The target is the large ribosomal subunit protein uL5 from Prosthecochloris aestuarii.

Target sequence: MTKKDEKGSNLDIPVSRLAESYKEKVVPALMERFQYKNIMMVPKLTKISINIGVGEAASEPKLLETAMQELAQITGQKPQIRKARKAISNFKLREGQPIGCRVTLRKKYMYEFLDRFVTLAVPRIRDFRGLSNTSFDGRGNYTLGIREQIIFPEIDIDKVPRIQGMDISFVTTARTDEEAFALLSELGMPFKKKNN

Starting minibinder sequence: MSKIEKILKILDEIAEFLDENPKEGSDVAKELAEKIIEYLEDIKKNGGKFSKEDVEWIKGRLDKVEDEMEEYLDEKEKKELKKLIDKAKKILN

Folding the sequences together gives this model.
Amino acid sequence: MTKKDEKGSNLDIPVSRLAESYKEKVVPALMERFQYKNIMMVPKLTKISINIGVGEAASEPKLLETAMQELAQITGQKPQIRKARKAISNFKLREGQPIGCRVTLRKKYMYEFLDRFVTLAVPRIRDFRGLSNTSFDGRGNYTLGIREQIIFPEIDIDKVPRIQGMDISFVTTARTDEEAFALLSELGMPFKKKNN
Amino acid sequence: MSKIEKILKILDEIAEFLDENPKEGSDVAKELAEKIIEYLEDIKKNGGKFSKEDVEWIKGRLDKVEDEMEEYLDEKEKKELKKLIDKAKKILN
């Protein structure tokens, strides 16, 4: 038992190791590399957004329910239903019609997910050769497509009715893709080695 | 805390509130944006001490706030916050 935890309880959760690594290792490394004049200029990861598109959500509500259950298992949070903003007659979509689900992770949940993602899920990606280094948006944000939800250890393969992909977006305060790449690399994202 | 640090921190807080709960977060974000505008106006009255580099950093963070606004807010909520963001950009020029 730690002596300092007796007042609050033994249930105090320690700070995420990636959150500590950001403050103790990542910030100094980025400061040295980019010569920032101010600590608030150092890029930080703001949130991780995970989106699952379910084109059949309106006609087959069970598919959306399953996607929401799987996303909740992966993230530990209840997903929000995404709805169509405009009607599109060629795709038989109406405004307000469900089209998928999303979770946004911040602070400790964000760092805990990133740690599990890099440590446990990424190694399960088939034919993994490193994360793409060209999926940055030009404004310091990165989006990664996952083809199979079964790479996540939280998913029970025996209960998976179908393979389901998702988009994982890493939103940062970086101004440039170079800064965002350096940030995410220092946080442990296994990018491909630089291209010729 | 320096003036640039305070401004960047508040802009990060605005972006954070916008993605937590658009309805409640939007109201807090507007209050913080008004605080930013007052702070920028006060600095301008005192001689406008931001360098061109600092202005670029502040504008970059305002762009990040706009990205969150477009993602999370409906048209009604966006209209009010957009006015405040545009006003802040104008003061910086």

All structures here are computed rather than measured, so every effect on binding is a prediction.

The first round makes the binder swaps D12R and K78A, and the modelled interaction gets weaker. D12, in helix 1, forms a salt bridge with target K44, while K78, in helix 4, sits near the like charge of target R85. The variant cannot be placed reliably on the target. An arginine facing K44 may cost more than removing K78 relieves, although the swaps are not separated. The starting design remains the current lead.

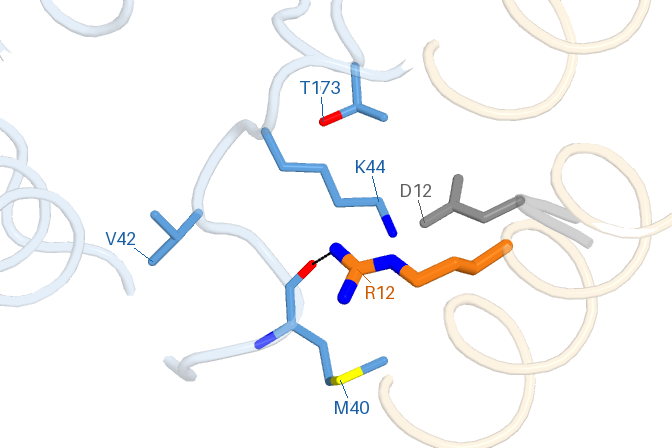
D12R beside target M40, V42, K44 and T173, with the old side chain in gray, the new one in orange and target residues in blue. Throughout, dashed lines are the polar contacts of just the one model drawn; the text follows the consensus of the predictions, so the two can differ.

D12E, made alone, also weakens the modelled interaction, and the binding arrangement is again uncertain. Glutamate keeps the charge but adds a methylene group, which suggests that the site beside target K44 is sensitive to side-chain length.

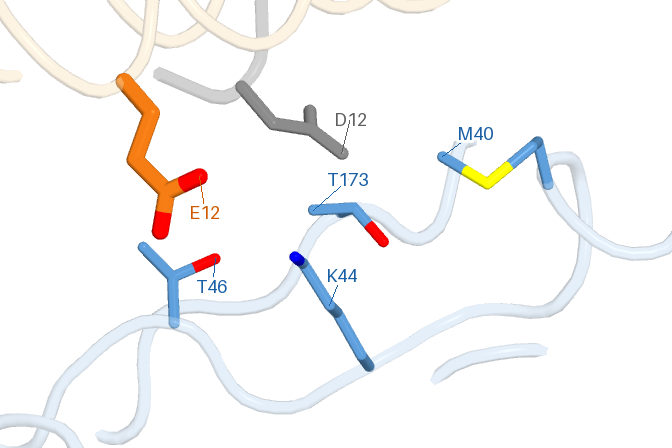
D12E with target M40, K44, T46 and T173.

With S2Q and E75Q, the modelled interaction is essentially unchanged. Binder position 2 trades a hydrogen bond to target N38 for a glancing contact, and position 75 loses its faint touch on target R85. Neither contact appears to matter much, though new packing of binder I4 against target M41 may compensate. Neither swap is kept.

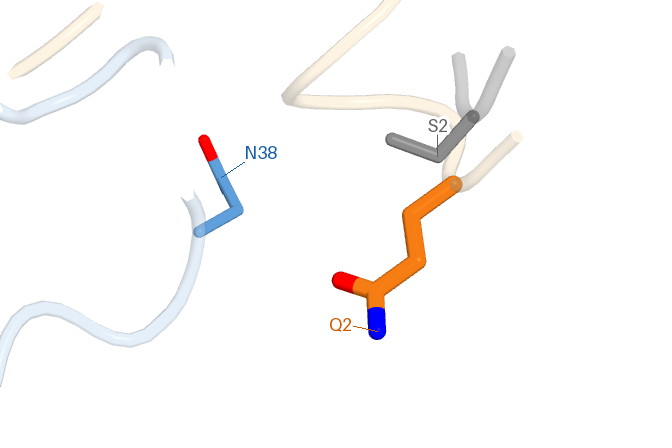
S2Q next to target N38.

The fourth round pairs D19A with Y72E, and the modelled interaction gets stronger. In helix 1, A19 gives up the salt bridge to target R106 but retains the packing and backbone hydrogen bond. In helix 3, E72 replaces a hydrogen bond to target K47 with a salt bridge, a natural match for this basic patch. Both swaps enter the current lead.

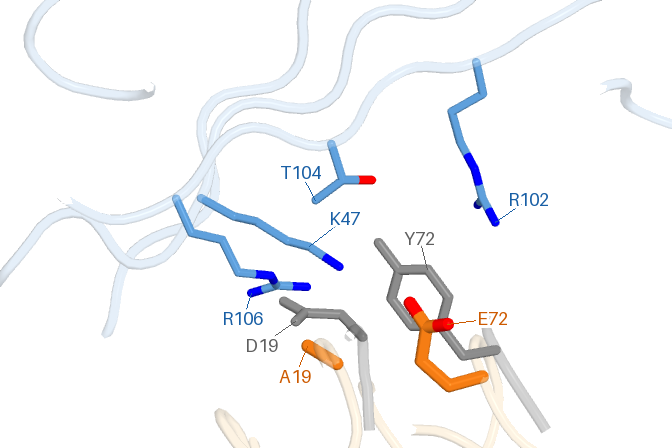
D19A and Y72E with target K47, R102, T104 and R106.

K9E and K64H leave the modelled interaction far weaker. In the current lead, K9 rests on target M40, while K64 lies against target T173 and hydrogen bonds to the backbone of R139, T172 and A174. The variant has no well-defined position on the target. Histidine, shorter and mostly neutral, probably cannot replace the lysine's ammonium group among those backbone oxygens, though K9E may add to the loss.

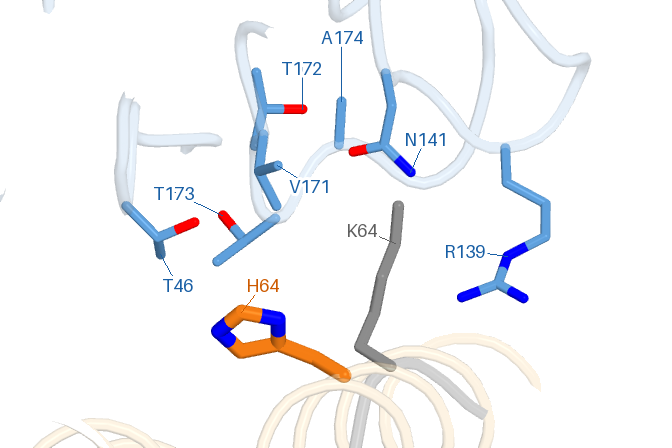
K64H among target T46, R139, N141, T172, T173 and A174.

A19D makes the modelled interaction much weaker. A19 rests against target R106, and with aspartate restored no dependable complex emerges. Alanine is therefore preferred, at least alongside binder E72, perhaps because a further carboxylate crowds the acidic groups that the binder presents here.

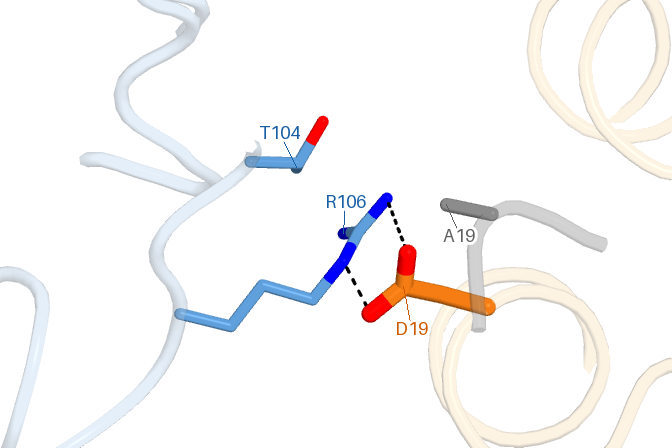
A19D near target T104 and R106.

V28K, K35R and W57F together strengthen the modelled interaction and are carried forward. Positions 28 and 35, in helix 2, make no lasting contact with the target. F57, in helix 3, lies against target Y36, M41 and R175 just as the tryptophan does. Nearby, binder E56 gains a salt bridge to target R175, and binder K64 a hydrogen bond to target N141. The smaller ring may let the helix settle more closely, but its share of the gain is not isolated.

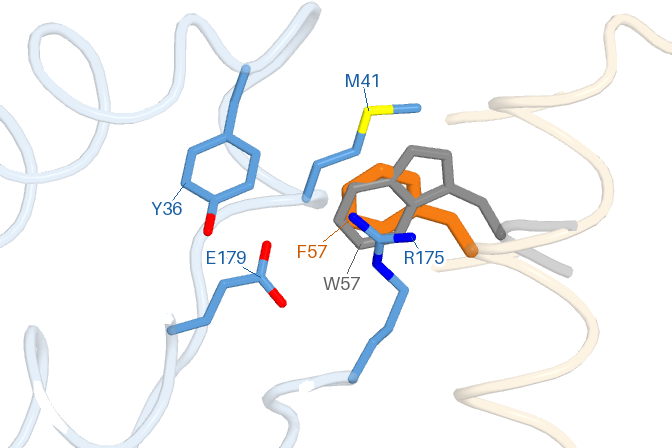
W57F with target Y36, M41, R175 and E179.

After E5Y and D67E, the modelled interaction is weaker. Y5, in helix 1, keeps the contacts with target N38 and M40 and adds I39, while E67, in helix 3, preserves the salt bridge to target R139. However, binder E56 loses its pairing with target R175, and binder K64 its hydrogen bond to the backbone of target A174. The larger side chains may shift helix 3 enough to outweigh the extra packing.

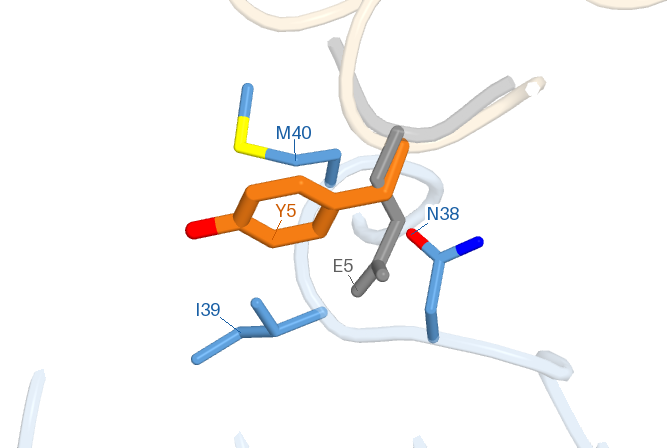
E5Y beside target N38, I39 and M40.

The ninth round combines D12E with F57W, and the modelled interaction weakens sharply. E12 still pairs with target K44 but no longer packs against it, W57 meets the same target residues as F57, and binder R61 loses its packing on target T173. The result agrees with the earlier cost of D12E alone, so it cannot be attributed simply to the larger ring.

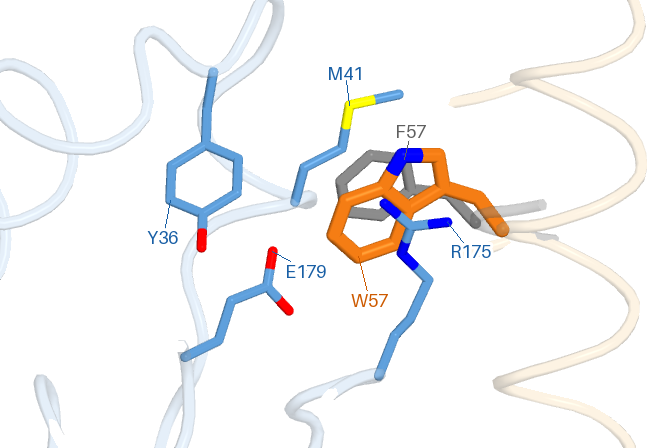
F57W with target Y36, M41, R175 and E179.

R61W on its own gives a weaker modelled interaction. In helix 3, R61 lies against target T173 and donates a hydrogen bond to the backbone of target M40. Tryptophan keeps only the packing, and binder E5 also loses its packing against target N38 and M40. Bulk seems a poor substitute for the arginine's long reach and polar tip.

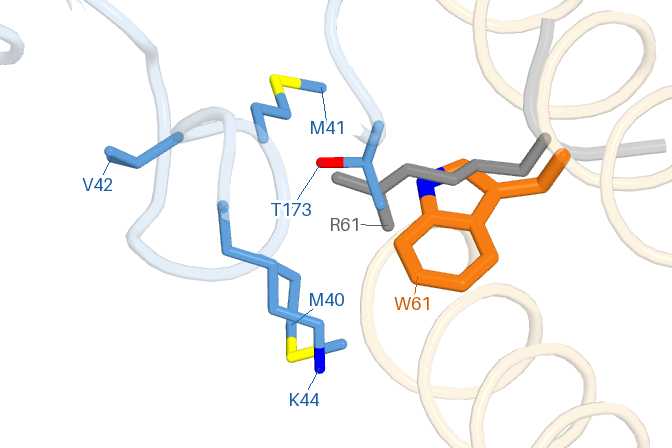
R61W among target M40, M41, V42, K44 and T173.

When F57W, K64L and E68K are made together, the modelled interaction becomes far weaker, and the binder's placement is unreliable. A leucine side chain cannot supply the hydrogen bonds of binder K64, and E68K puts a positive charge where glutamate pairs with target K47 and R106. Both are plausible causes, and the tryptophan at position 57 may contribute too.

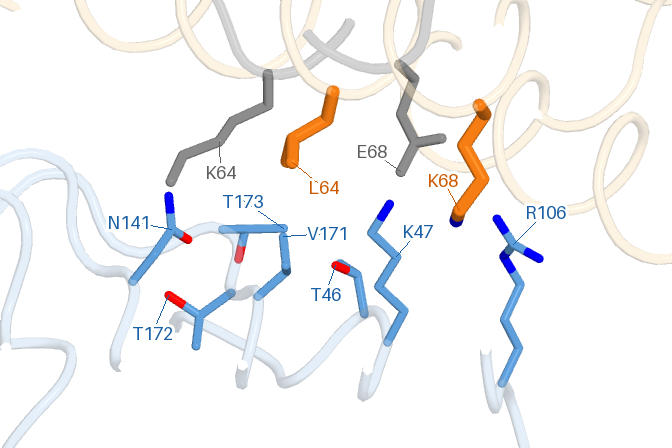
K64L and E68K with target K47, R106, N141, T172 and T173.

G60S and E77K make the modelled interaction slightly stronger, and both join the current lead. S60, in helix 3, rests against target R175, where glycine has no persistent contact. Position 77, in helix 4, does not engage the target in either form. The added packing is the more direct explanation, but the swaps are not tested apart.

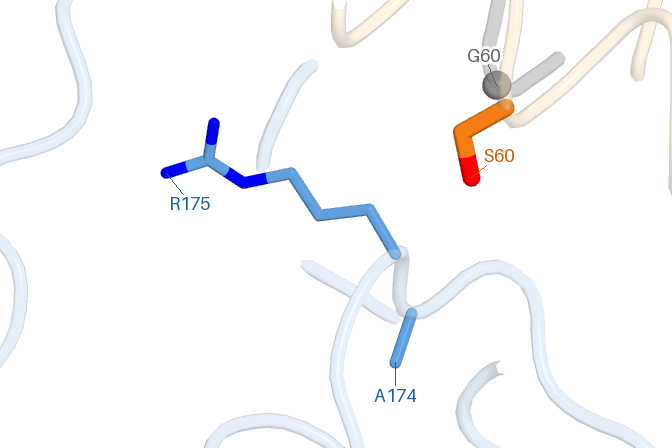
G60S next to target A174 and R175.

With D12Q, R61Y and E75W, the modelled interaction weakens greatly, and no trustworthy arrangement is found. Glutamine removes the charge that pairs with target K44, while tyrosine is unlikely to reproduce the arginine's hydrogen bonds to the backbone of target M40 and T173. Binder E75 has no stable partner on the target, so the other two swaps are the likelier causes.

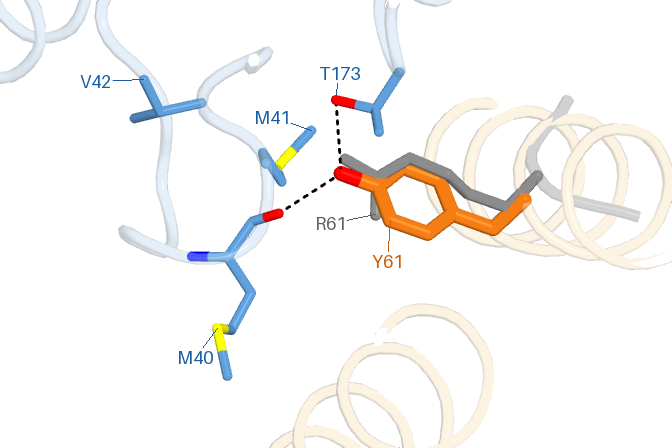
R61Y with target M40, M41, V42 and T173.

E20K and E68Q leave the modelled interaction about where it was and are not kept. Binder E20, in helix 1, forms salt bridges with target R106 and K107, whereas K20 brings a like charge near K107. Q68 gives up the salt bridge to target K47 and only grazes K47 and R106. The contacts do not explain why this costs so little.

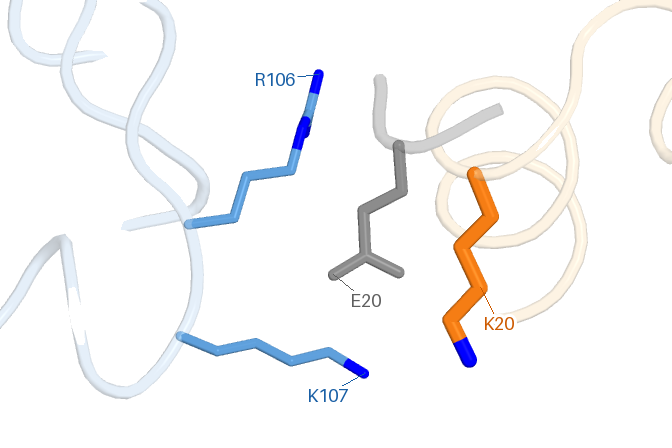
E20K beside target R106 and K107.

The single swap S51D strengthens the modelled interaction slightly and is retained. In this binder loop, serine only brushes target K37, whereas aspartate forms a salt bridge with it. A modest gain is consistent with an ion pair on a flexible loop.

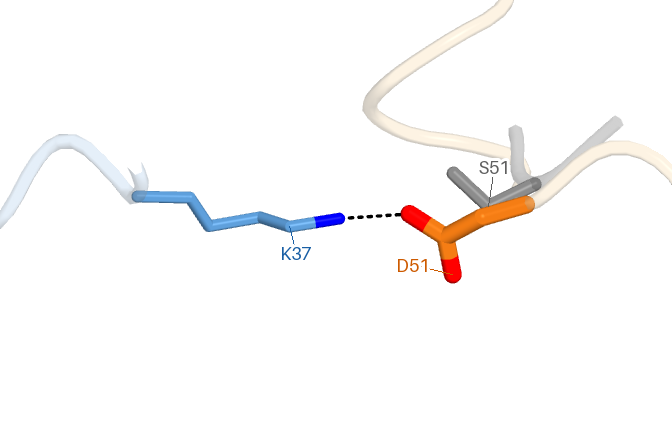
S51D next to target K37.

The next round makes E20I, D63Q and E71S, and the modelled interaction gets weaker. I20 exchanges a salt bridge with target K107 for packing against R106, and Q63 exchanges a backbone hydrogen bond with target R139 for packing. S71 only skims target K47 and R102, both salt-bridge partners of E71. Binder D67 also loses its pairing with target R139, although binder E72 regains one with target K47. The net loss of ion pairs is a likely cause, with no single swap identifiable.

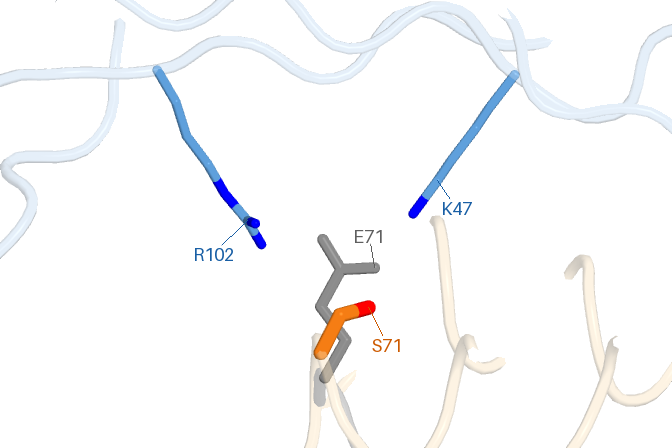
E71S with target K47 and R102.

R61N weakens the modelled interaction by a large margin. Asparagine scarcely reaches target T173 and makes neither of the arginine's hydrogen bonds to the backbone of target M40 and T173. Since tryptophan keeps the packing and costs less, both reach and hydrogen bonding appear to count here.

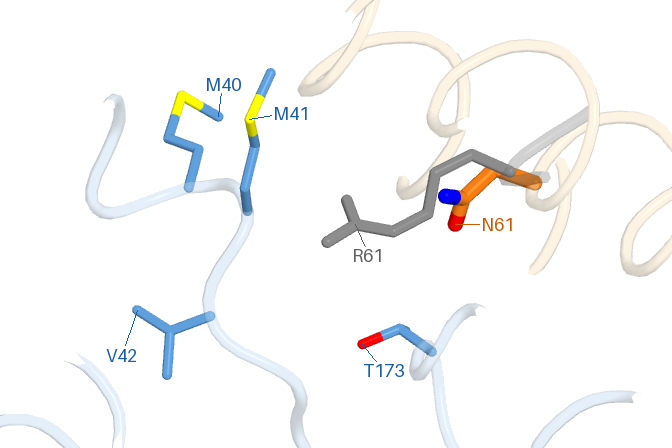
R61N with target M40, M41, V42 and T173.

F17K and L18I produce a stronger modelled interaction and are carried forward. Neither of these helix 1 positions holds a contact with the target before or after, and binder D12 even loses its packing against target K44. The contacts do not account for the gain, which may arise indirectly from how the helix sits within the binder.

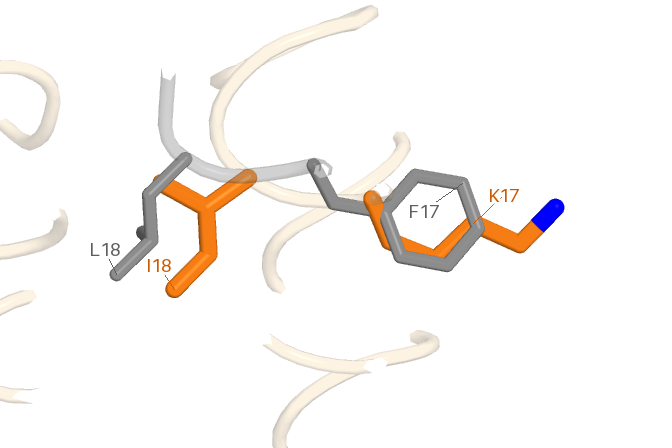
F17K and L18I, with no target residue close enough to be drawn.

The best design overall carries F17K, L18I, D19A, V28K, K35R, S51D, W57F, G60S, Y72E and E77K. Its modelled interaction is far stronger than that of the starting design, and its interface is predicted with confidence.

Final minibinder sequence: MSKIEKILKILDEIAEKIAENPKEGSDKAKELAERIIEYLEDIKKNGGKFDKEDVEFIKSRLDKVEDEMEEELDEKKKKELKKLIDKAKKILN

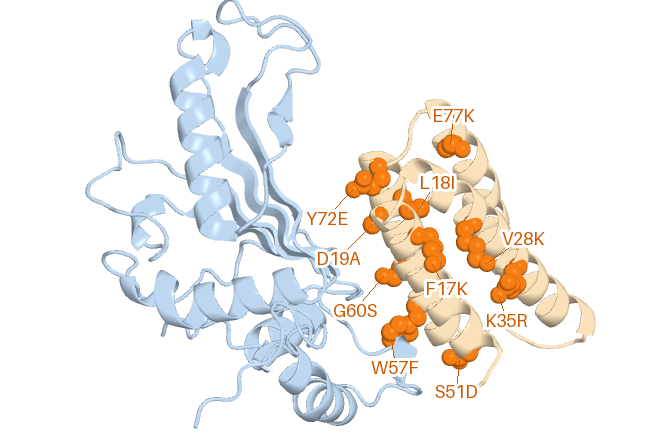
The final complex, with the target in pale blue, the binder in pale orange and the side chains that differ from the start as orange spheres.

The predictions favor a binder that covers the target's M40 and M41, hydrogen bonds to the nearby backbone and meets the surrounding basic residues with acidic ones. In helix 1, binder E5, L8 and K9 lie over target M40, and alanine at position 19 suits the contact with target R106 when binder E72 is present. In helix 3, an aromatic ring at position 57 meets target Y36, M41 and R175, with phenylalanine found in the better designs and a small serine nearby at position 60. Binder R61 and K64 supply long, positively charged donors to the target backbone, the evidence being clearest for R61.

Among the acidic positions, the predictions favor the short aspartate at position 12, facing target K44, and more mildly an aspartate at position 51, facing target K37. Binder E20, D54, E56, D67, E68 and E71 add further salt bridges, although those of E20 and E68 appear dispensable. The changes to avoid are lengthening D12, replacing R61 and restoring D19 alongside E72. On the less direct evidence of combined swaps, the predictions also argue against replacing K64, removing the negative charge at position 12, and trading several salt bridges for packing.